# Side-chain swaps in a minibinder against the phosphohistidine phosphatase SixA

The binder covers a surface of gammaproteobacterial SixA made mostly of loops, where a cluster of arginines lies alongside a tyrosine-bearing loop and a patch of proline and tryptophan.

Target sequence: MLIYLLRHGDAPYSGMVGERSLSAEGKNDLESVLSQHRTELSGLALVLCSPVLRARQTMTVLAETLNYQGPLLFDDALRPESSVAAVESRVGSMTEETVLLLSHQPLIGKILEYLTDRTGLGWSMTTSSLACLDVTVFSRGCAELKWLTTPEPG

Starting binder, 93 residues: GIESYKKQIIDAFSQEKHKAMAKLYLDGFNARIKALIEGGAPDAAVQEEAREFKWDMEEYIYDNIGDRKRAERATALTDNYITAVISYYRALQ

Computed backbone of the complex, before any changes:
């Protein structure tokens, strides 16, 4: 099973609680990162997306960049405050060959560290970052990181 | 207490611009919870505000604190801060 981990694009901090929107830079970075893997991602069977605005806006950029018209589910397991255990419960029995999980730090970094058993690797998940995991089973250390693409510094 | 948690969270950041932003989030939460509880808002509204604050604050911590142990500690202190602020204003009612 291939699992793709995508962190939402740049959504500037304001110091006030509220829904944050993607910046123009965040949208451009997403387009760049997704385009680097267009051929591989054309085979995506399912996207699970956090329902939070910046993740939904990232999904819009993904759909436009890849011309993605496949299944899309919004799921509370991918919210920022969720847990690796909740994601395991949601994804661990899935039979799809390829799934993209669209989420946030710190959760997305914890998923990456859990599946690879590589402490510290999750810090590599900057905004607009995309990781590809070859997952034998959704359990600690049971995946291999195939690649991780981050946006290039401007 | 509230001020101790706030100080320790802010001190976990190394750059002054990040400390200033953390202070805005923490002070804003205190003021928002005060307004909600004093205004008689239902517990669900208070919990929703706390949840949204925790989301933004944790992501901010992980983006701007480069050390895993410090980031994890700041996250735990944020939970303590949330609880302390809510309890303080509830006790005043």

All structures and outcomes here are computed rather than measured, and real binding may differ. Each variant is made from, and compared with, the best design so far, called the template.

## Tyrosine 25 to tryptophan and tyrosine 60 to leucine

Binder Tyr25, in helix 2, lies against target Tyr13, Gly15 and Met16, while Tyr60, in helix 3, also touches Tyr13. The predicted result is a large setback. No reliable complex emerges, and the effects of the two swaps cannot be separated.

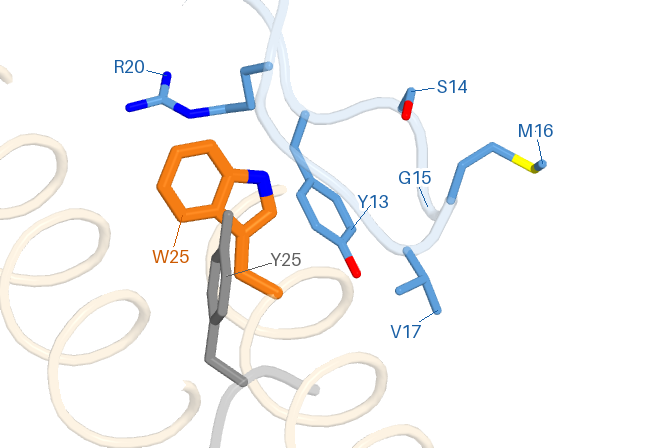
Tyrosine 25 to tryptophan near target Tyr13 and Gly15, with the old side chain gray, the new one orange and target residues blue. Dashes in these pictures mark polar contacts in a single prediction; the discussion ignores those that don't recur across predictions.

## Tyrosine 60 to asparagine

This swap changes only the binder's Tyr60, which rests on target Tyr13. The variant is expected to be far less able to bind. Its placement is uncertain, perhaps because a small polar group cannot replace the ring's packing.

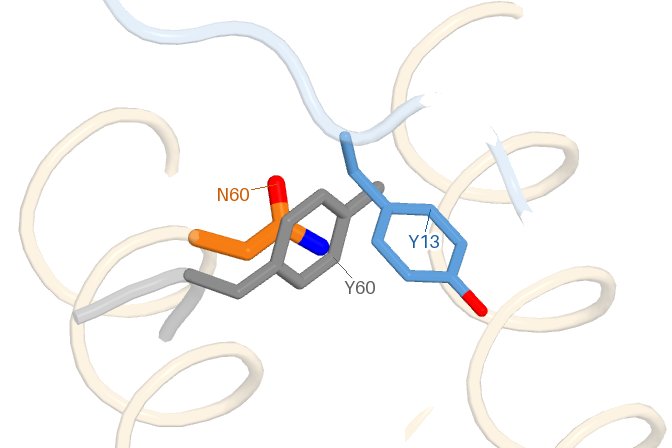
Tyrosine 60 to asparagine beside target Tyr13.

## Glutamate 59 to valine

Binder Glu59, in helix 3, forms salt bridges with target Arg7, Arg20 and Arg54 and a hydrogen bond with His8. In short, predicted binding is much worse. No dependable pose is found, probably because valine cannot offset the arginines' positive charge.

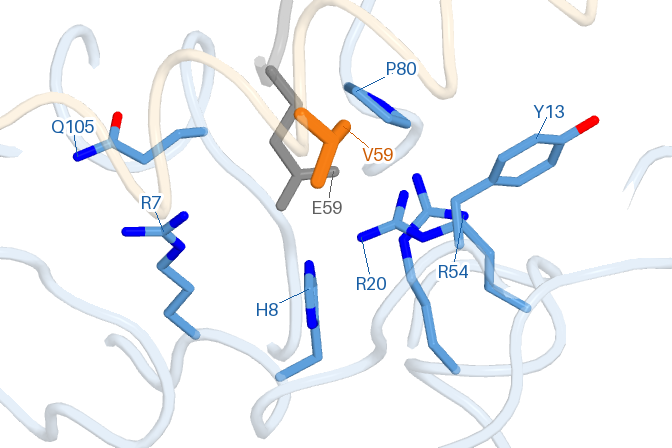
Glutamate 59 to valine among target Arg7, His8, Arg20 and Arg54.

## Glutamate 52 to isoleucine

Binder Glu52, in helix 3, only grazes target Val17. Computationally, the variant binds better than the template and replaces it. Ile52 settles against target Gly18 and Glu19, and binder Glu49 now reaches Val17, although Met21 and Tyr25 lose some packing. A nonpolar side chain plausibly suits this loop better than an acid near target Glu19.

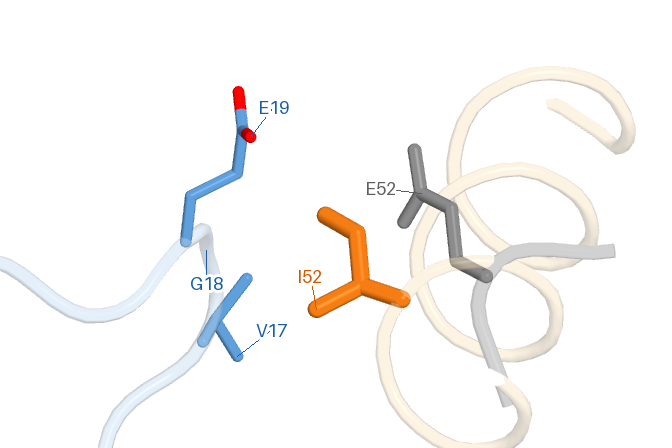
Glutamate 52 to isoleucine beside target Val17, Gly18 and Glu19.

## Glutamate 49 to leucine and glutamate 58 to isoleucine

In binder helix 3, Glu49 touches target Val17 and hydrogen-bonds to the Gly18 backbone, while Glu58 brushes target Pro106. For predicted binding, the pair is beneficial, and both swaps are carried forward. Leu49 stays against Val17, and Ile58 makes fuller contact with Pro106. Both put nonpolar groups against nonpolar partners, but either could account for the gain.

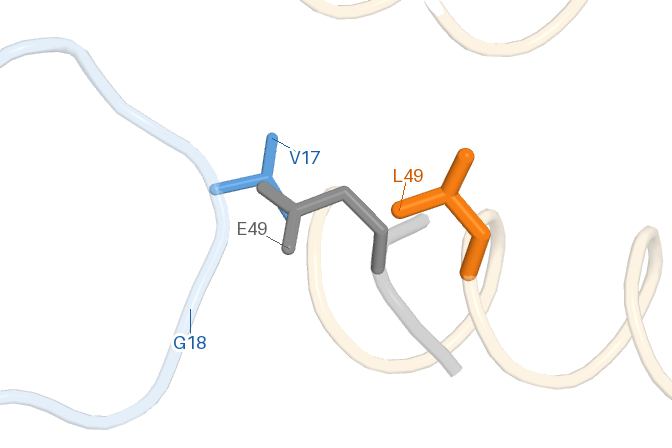
Glutamate 49 to leucine beside target Val17 and Gly18.

## Tyrosine 60 to leucine and arginine 68 to tryptophan

Binder Tyr60 meets target Tyr13 through packing and a backbone hydrogen bond, and Arg68, in helix 4, skims target Trp123. The prediction amounts to a setback. Trp68 lies against Trp123, but Leu60 has no lasting contact, a loss that may outweigh the new packing.

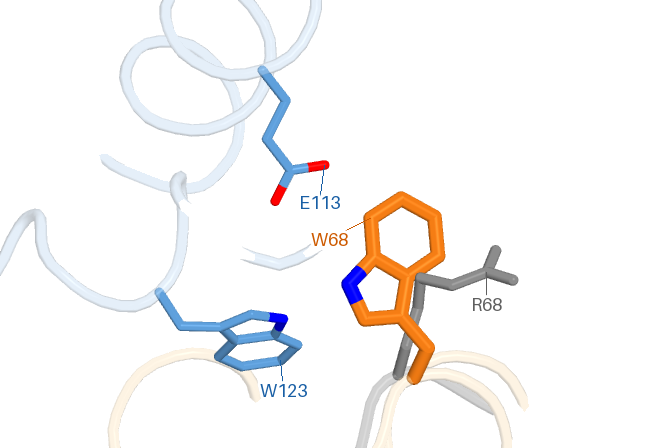
Arginine 68 to tryptophan near target Glu113 and Trp123.

## Tyrosine 62 to threonine

Binder Tyr62, in helix 3, covers target Pro106 and Trp123. The variant is expected to be about as able to bind, and the template stays. Thr62 touches target Gln105 instead, and binder Tyr25 gains contact with Val17, which may compensate.

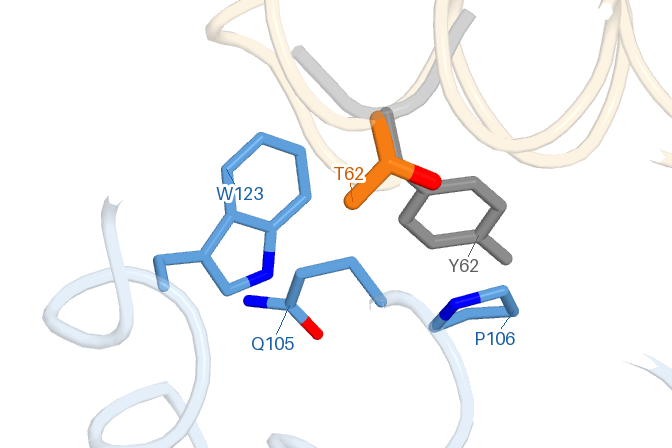
Tyrosine 62 to threonine near target Gln105, Pro106 and Trp123.

## Aspartate 63 to lysine and arginine 68 to isoleucine

Binder Asp63, in helix 3, forms a salt bridge with target Arg7 and a hydrogen bond with Tyr13, while binder Arg68 lightly touches Trp123. Put briefly, modelled binding is far worse. The binder cannot be placed reliably. Repulsion between Lys63 and Arg7 is a plausible cause, though the other swap may contribute.

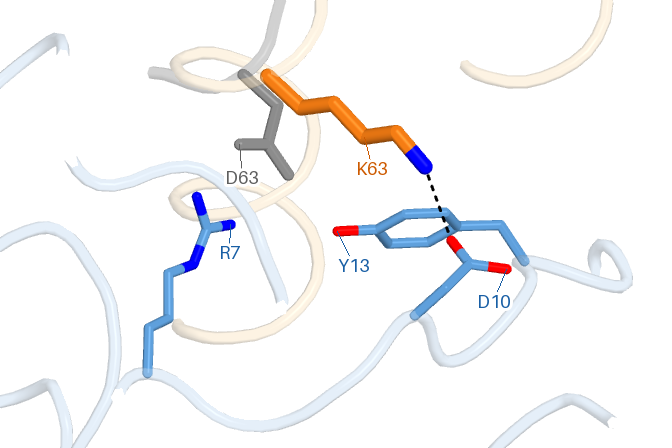
Aspartate 63 to lysine near target Arg7, Asp10 and Tyr13.

## Aspartate 63 to asparagine

Here the acid facing target Arg7 and Tyr13 becomes an amide of similar size. In the computation, this variant binds much less favorably than the template. Asn63 hydrogen-bonds to both residues but forms no salt bridge, suggesting that the charge itself matters.

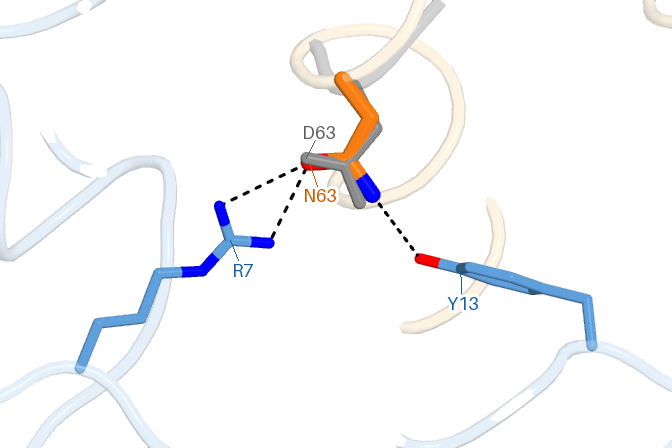
Aspartate 63 to asparagine beside target Arg7 and Tyr13.

## Tyrosine 62 to tryptophan

This swap enlarges the binder ring lying on target Pro106 and Trp123. For predicted binding it is neutral, and it is not kept. Trp62 has the same partners, so, given the threonine result, side-chain size seems to matter little here.

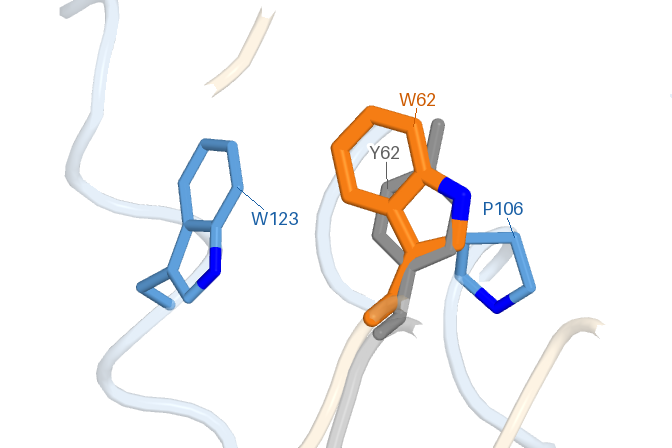
Tyrosine 62 to tryptophan beside target Pro106 and Trp123.

## Tyrosine 25 to aspartate

In this template, binder Tyr25 touches target Tyr13, Gly15 and Met16 and hydrogen-bonds to the Ser14 backbone. The computed result is a setback. Asp25 bonds to the Gly15 backbone but gives up the packing, and binder Asp63 loses its hydrogen bond to Tyr13. Nonpolar contact appears more useful here than a backbone bond.

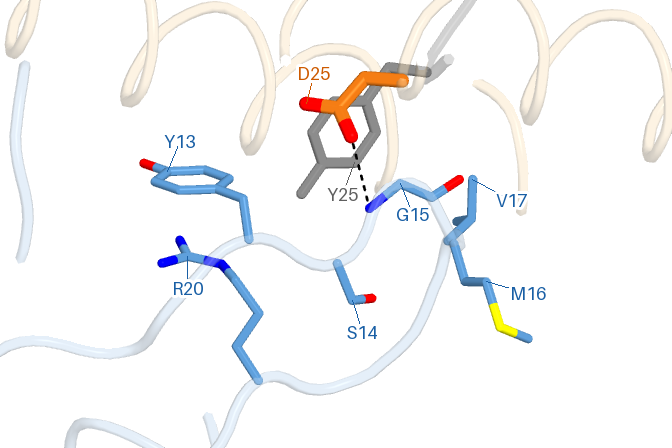
Tyrosine 25 to aspartate near target Tyr13, Ser14, Gly15 and Met16.

## Arginine 32 to isoleucine and glycine 66 to tyrosine

Binder Arg32, in helix 2, hydrogen-bonds to the backbone of target Val17, and Gly66, in a binder loop, just reaches target Trp123. The pair is predicted to leave the binder far less able to bind. Without a trustworthy pose, contacts cannot explain why. Losing either the hydrogen bond or glycine's flexibility could be responsible.

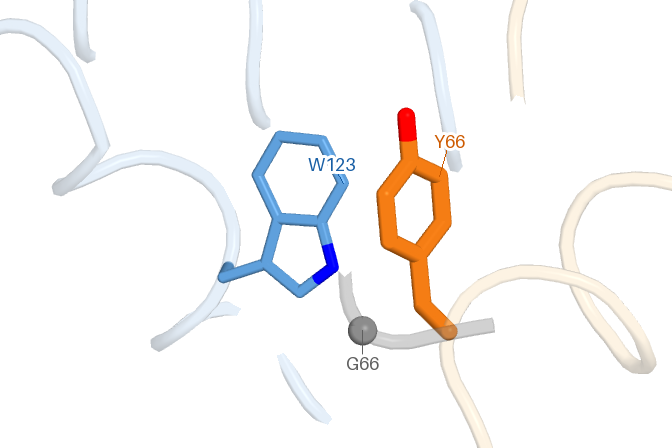
Glycine 66 to tyrosine near target Trp123, with the variant overlaid on the template's pose.

## Tryptophan 55 to asparagine and tyrosine 60 to phenylalanine

Binder Trp55, in helix 3, spans target Pro80, Glu81 and Pro106, and Tyr60 sits against target Tyr13. In brief, little change in binding is predicted, and neither swap is kept. Asn55 touches only Pro80, while Phe60 preserves the packing and backbone bond with Tyr13. Position 60 therefore seems to need its ring more than its hydroxyl.

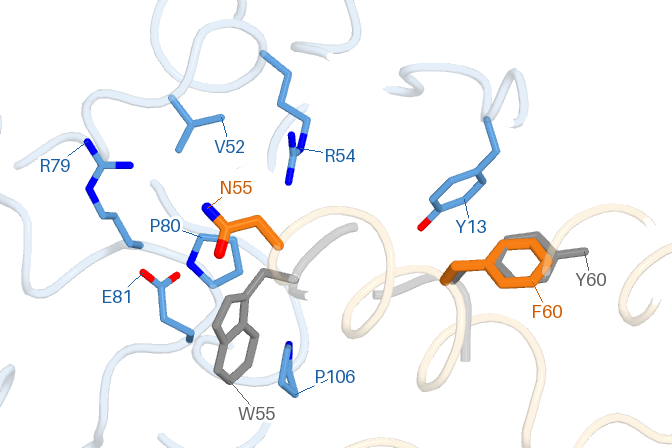
Tryptophan 55 to asparagine and tyrosine 60 to phenylalanine near target Tyr13, Pro80, Glu81 and Pro106.

## Arginine 32 to valine and tyrosine 60 to alanine

Binder Arg32 bonds to the target's Val17 backbone, and Tyr60 leans on its Tyr13. Computed binding compares very unfavorably with the template's. Neither new residue holds a steady contact, and binder Met21, Tyr25 and Ile52 lose some packing on the same loop. This fits a need for a ring at 60, although the swaps are not separated.

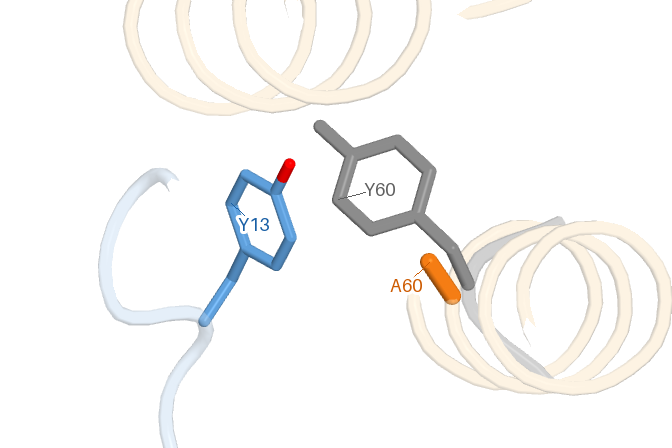
Tyrosine 60 to alanine beside target Tyr13.

## Tyrosine 25 to methionine

Binder Tyr25 runs along the target loop from Tyr13 to Met16. For modelled binding the swap is beneficial, and the variant becomes the template. Met25 touches only Tyr13, but binder Asp56 gains packing on Arg20, and binder Tyr62 and Ile65 gain backbone hydrogen bonds to Trp123. A flexible nonpolar side chain may let the whole binder seat better.

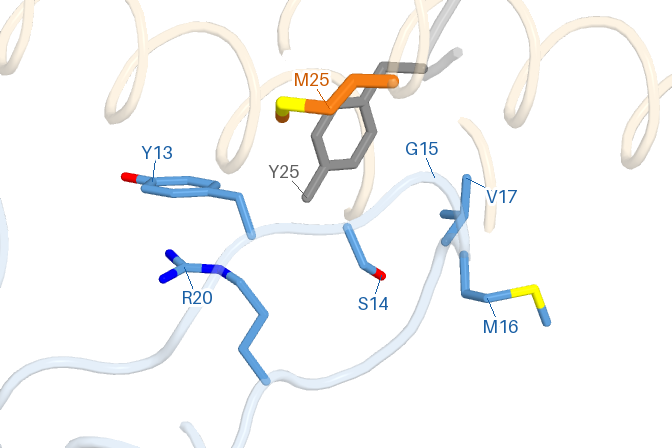
Tyrosine 25 to methionine near target Tyr13, Ser14, Gly15 and Met16.

## Tryptophan 55 to serine and aspartate 56 to glutamate

Binder Trp55 contacts target Pro80, Glu81 and Pro106, and its neighbor Asp56 forms salt bridges with target Arg20 and Arg54. Overall, the prediction is a setback. Glu56 keeps both bridges, and Ser55 touches Pro80 and hydrogen-bonds to Glu81. However, binder Arg51 loses its salt bridge to Glu81 and the backbone bonds to Trp123 disappear, so either swap may shift the binder.

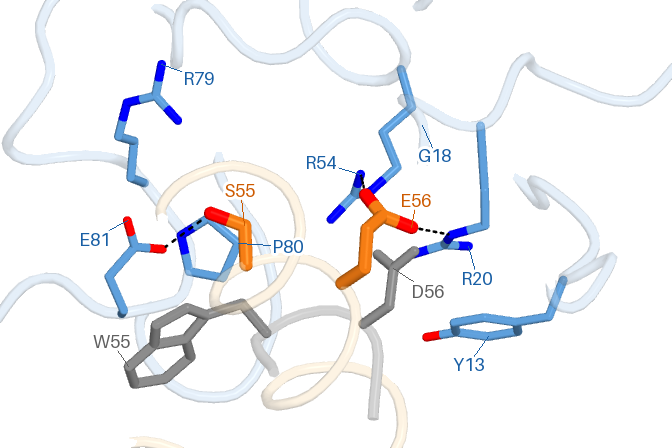
Tryptophan 55 to serine and aspartate 56 to glutamate near target Arg20, Arg54, Pro80 and Glu81.

## Aspartate 56 to tyrosine

An aromatic ring replaces the acid paired with target Arg20 and Arg54. The variant is expected to be much less able to bind. Tyr56 touches target Tyr13, Val17 and Arg20 and bonds to the Ser14 backbone, but the salt bridges vanish and binder Met25, Leu49 and Ile52 lose contacts. Lost charge and crowding probably outweigh the added packing.

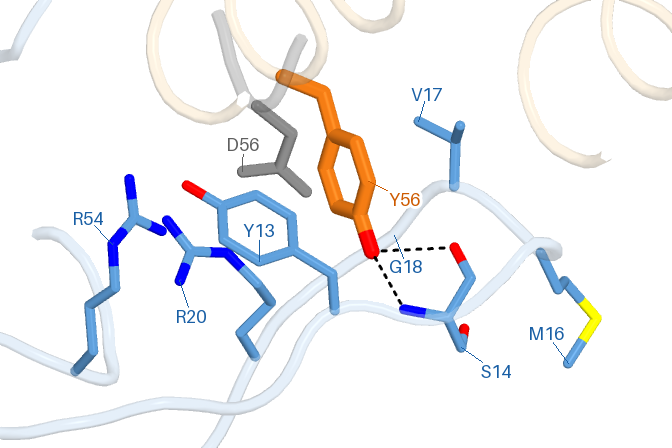
Aspartate 56 to tyrosine among target Tyr13, Val17, Arg20 and Arg54.

## The resulting design and the target's preferences

The best design carries tyrosine 25 to methionine, glutamate 49 to leucine, glutamate 52 to isoleucine and glutamate 58 to isoleucine. Its predicted binding is far better than the starting binder's, and its interface is modelled with confidence.

Final binder: GIESYKKQIIDAFSQEKHKAMAKLMLDGFNARIKALIEGGAPDAAVQELARIFKWDMIEYIYDNIGDRKRAERATALTDNYITAVISYYRALQ

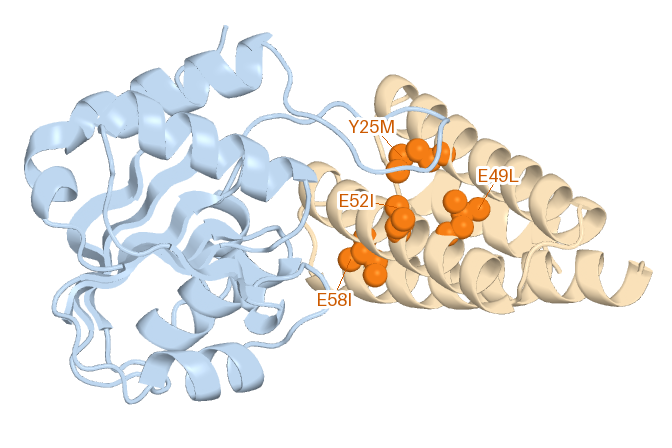
The final complex, with the target pale blue, the binder pale orange and side chains that differ from the start as orange spheres.

The predictions favor acids at binder positions 56, 59 and 63, facing the cluster of target Arg7, Arg20 and Arg54. Against target Tyr13, they favor an aromatic ring at 60 and a flexible nonpolar side chain at 25. Around this core, they prefer aliphatic residues at 49 and 52 by target Val17 and at 58 by target Pro106, although 49 and 58 are tested only together. Position 62 tolerates both smaller and larger residues, while evidence for 32, 55, 66 and 68 comes only from paired swaps.

The predictions argue against removing or reversing the central negative charges, dropping the ring at 60, or placing aspartate at 25. New contacts with this target are not expected to make up for lost salt bridges to its arginine cluster.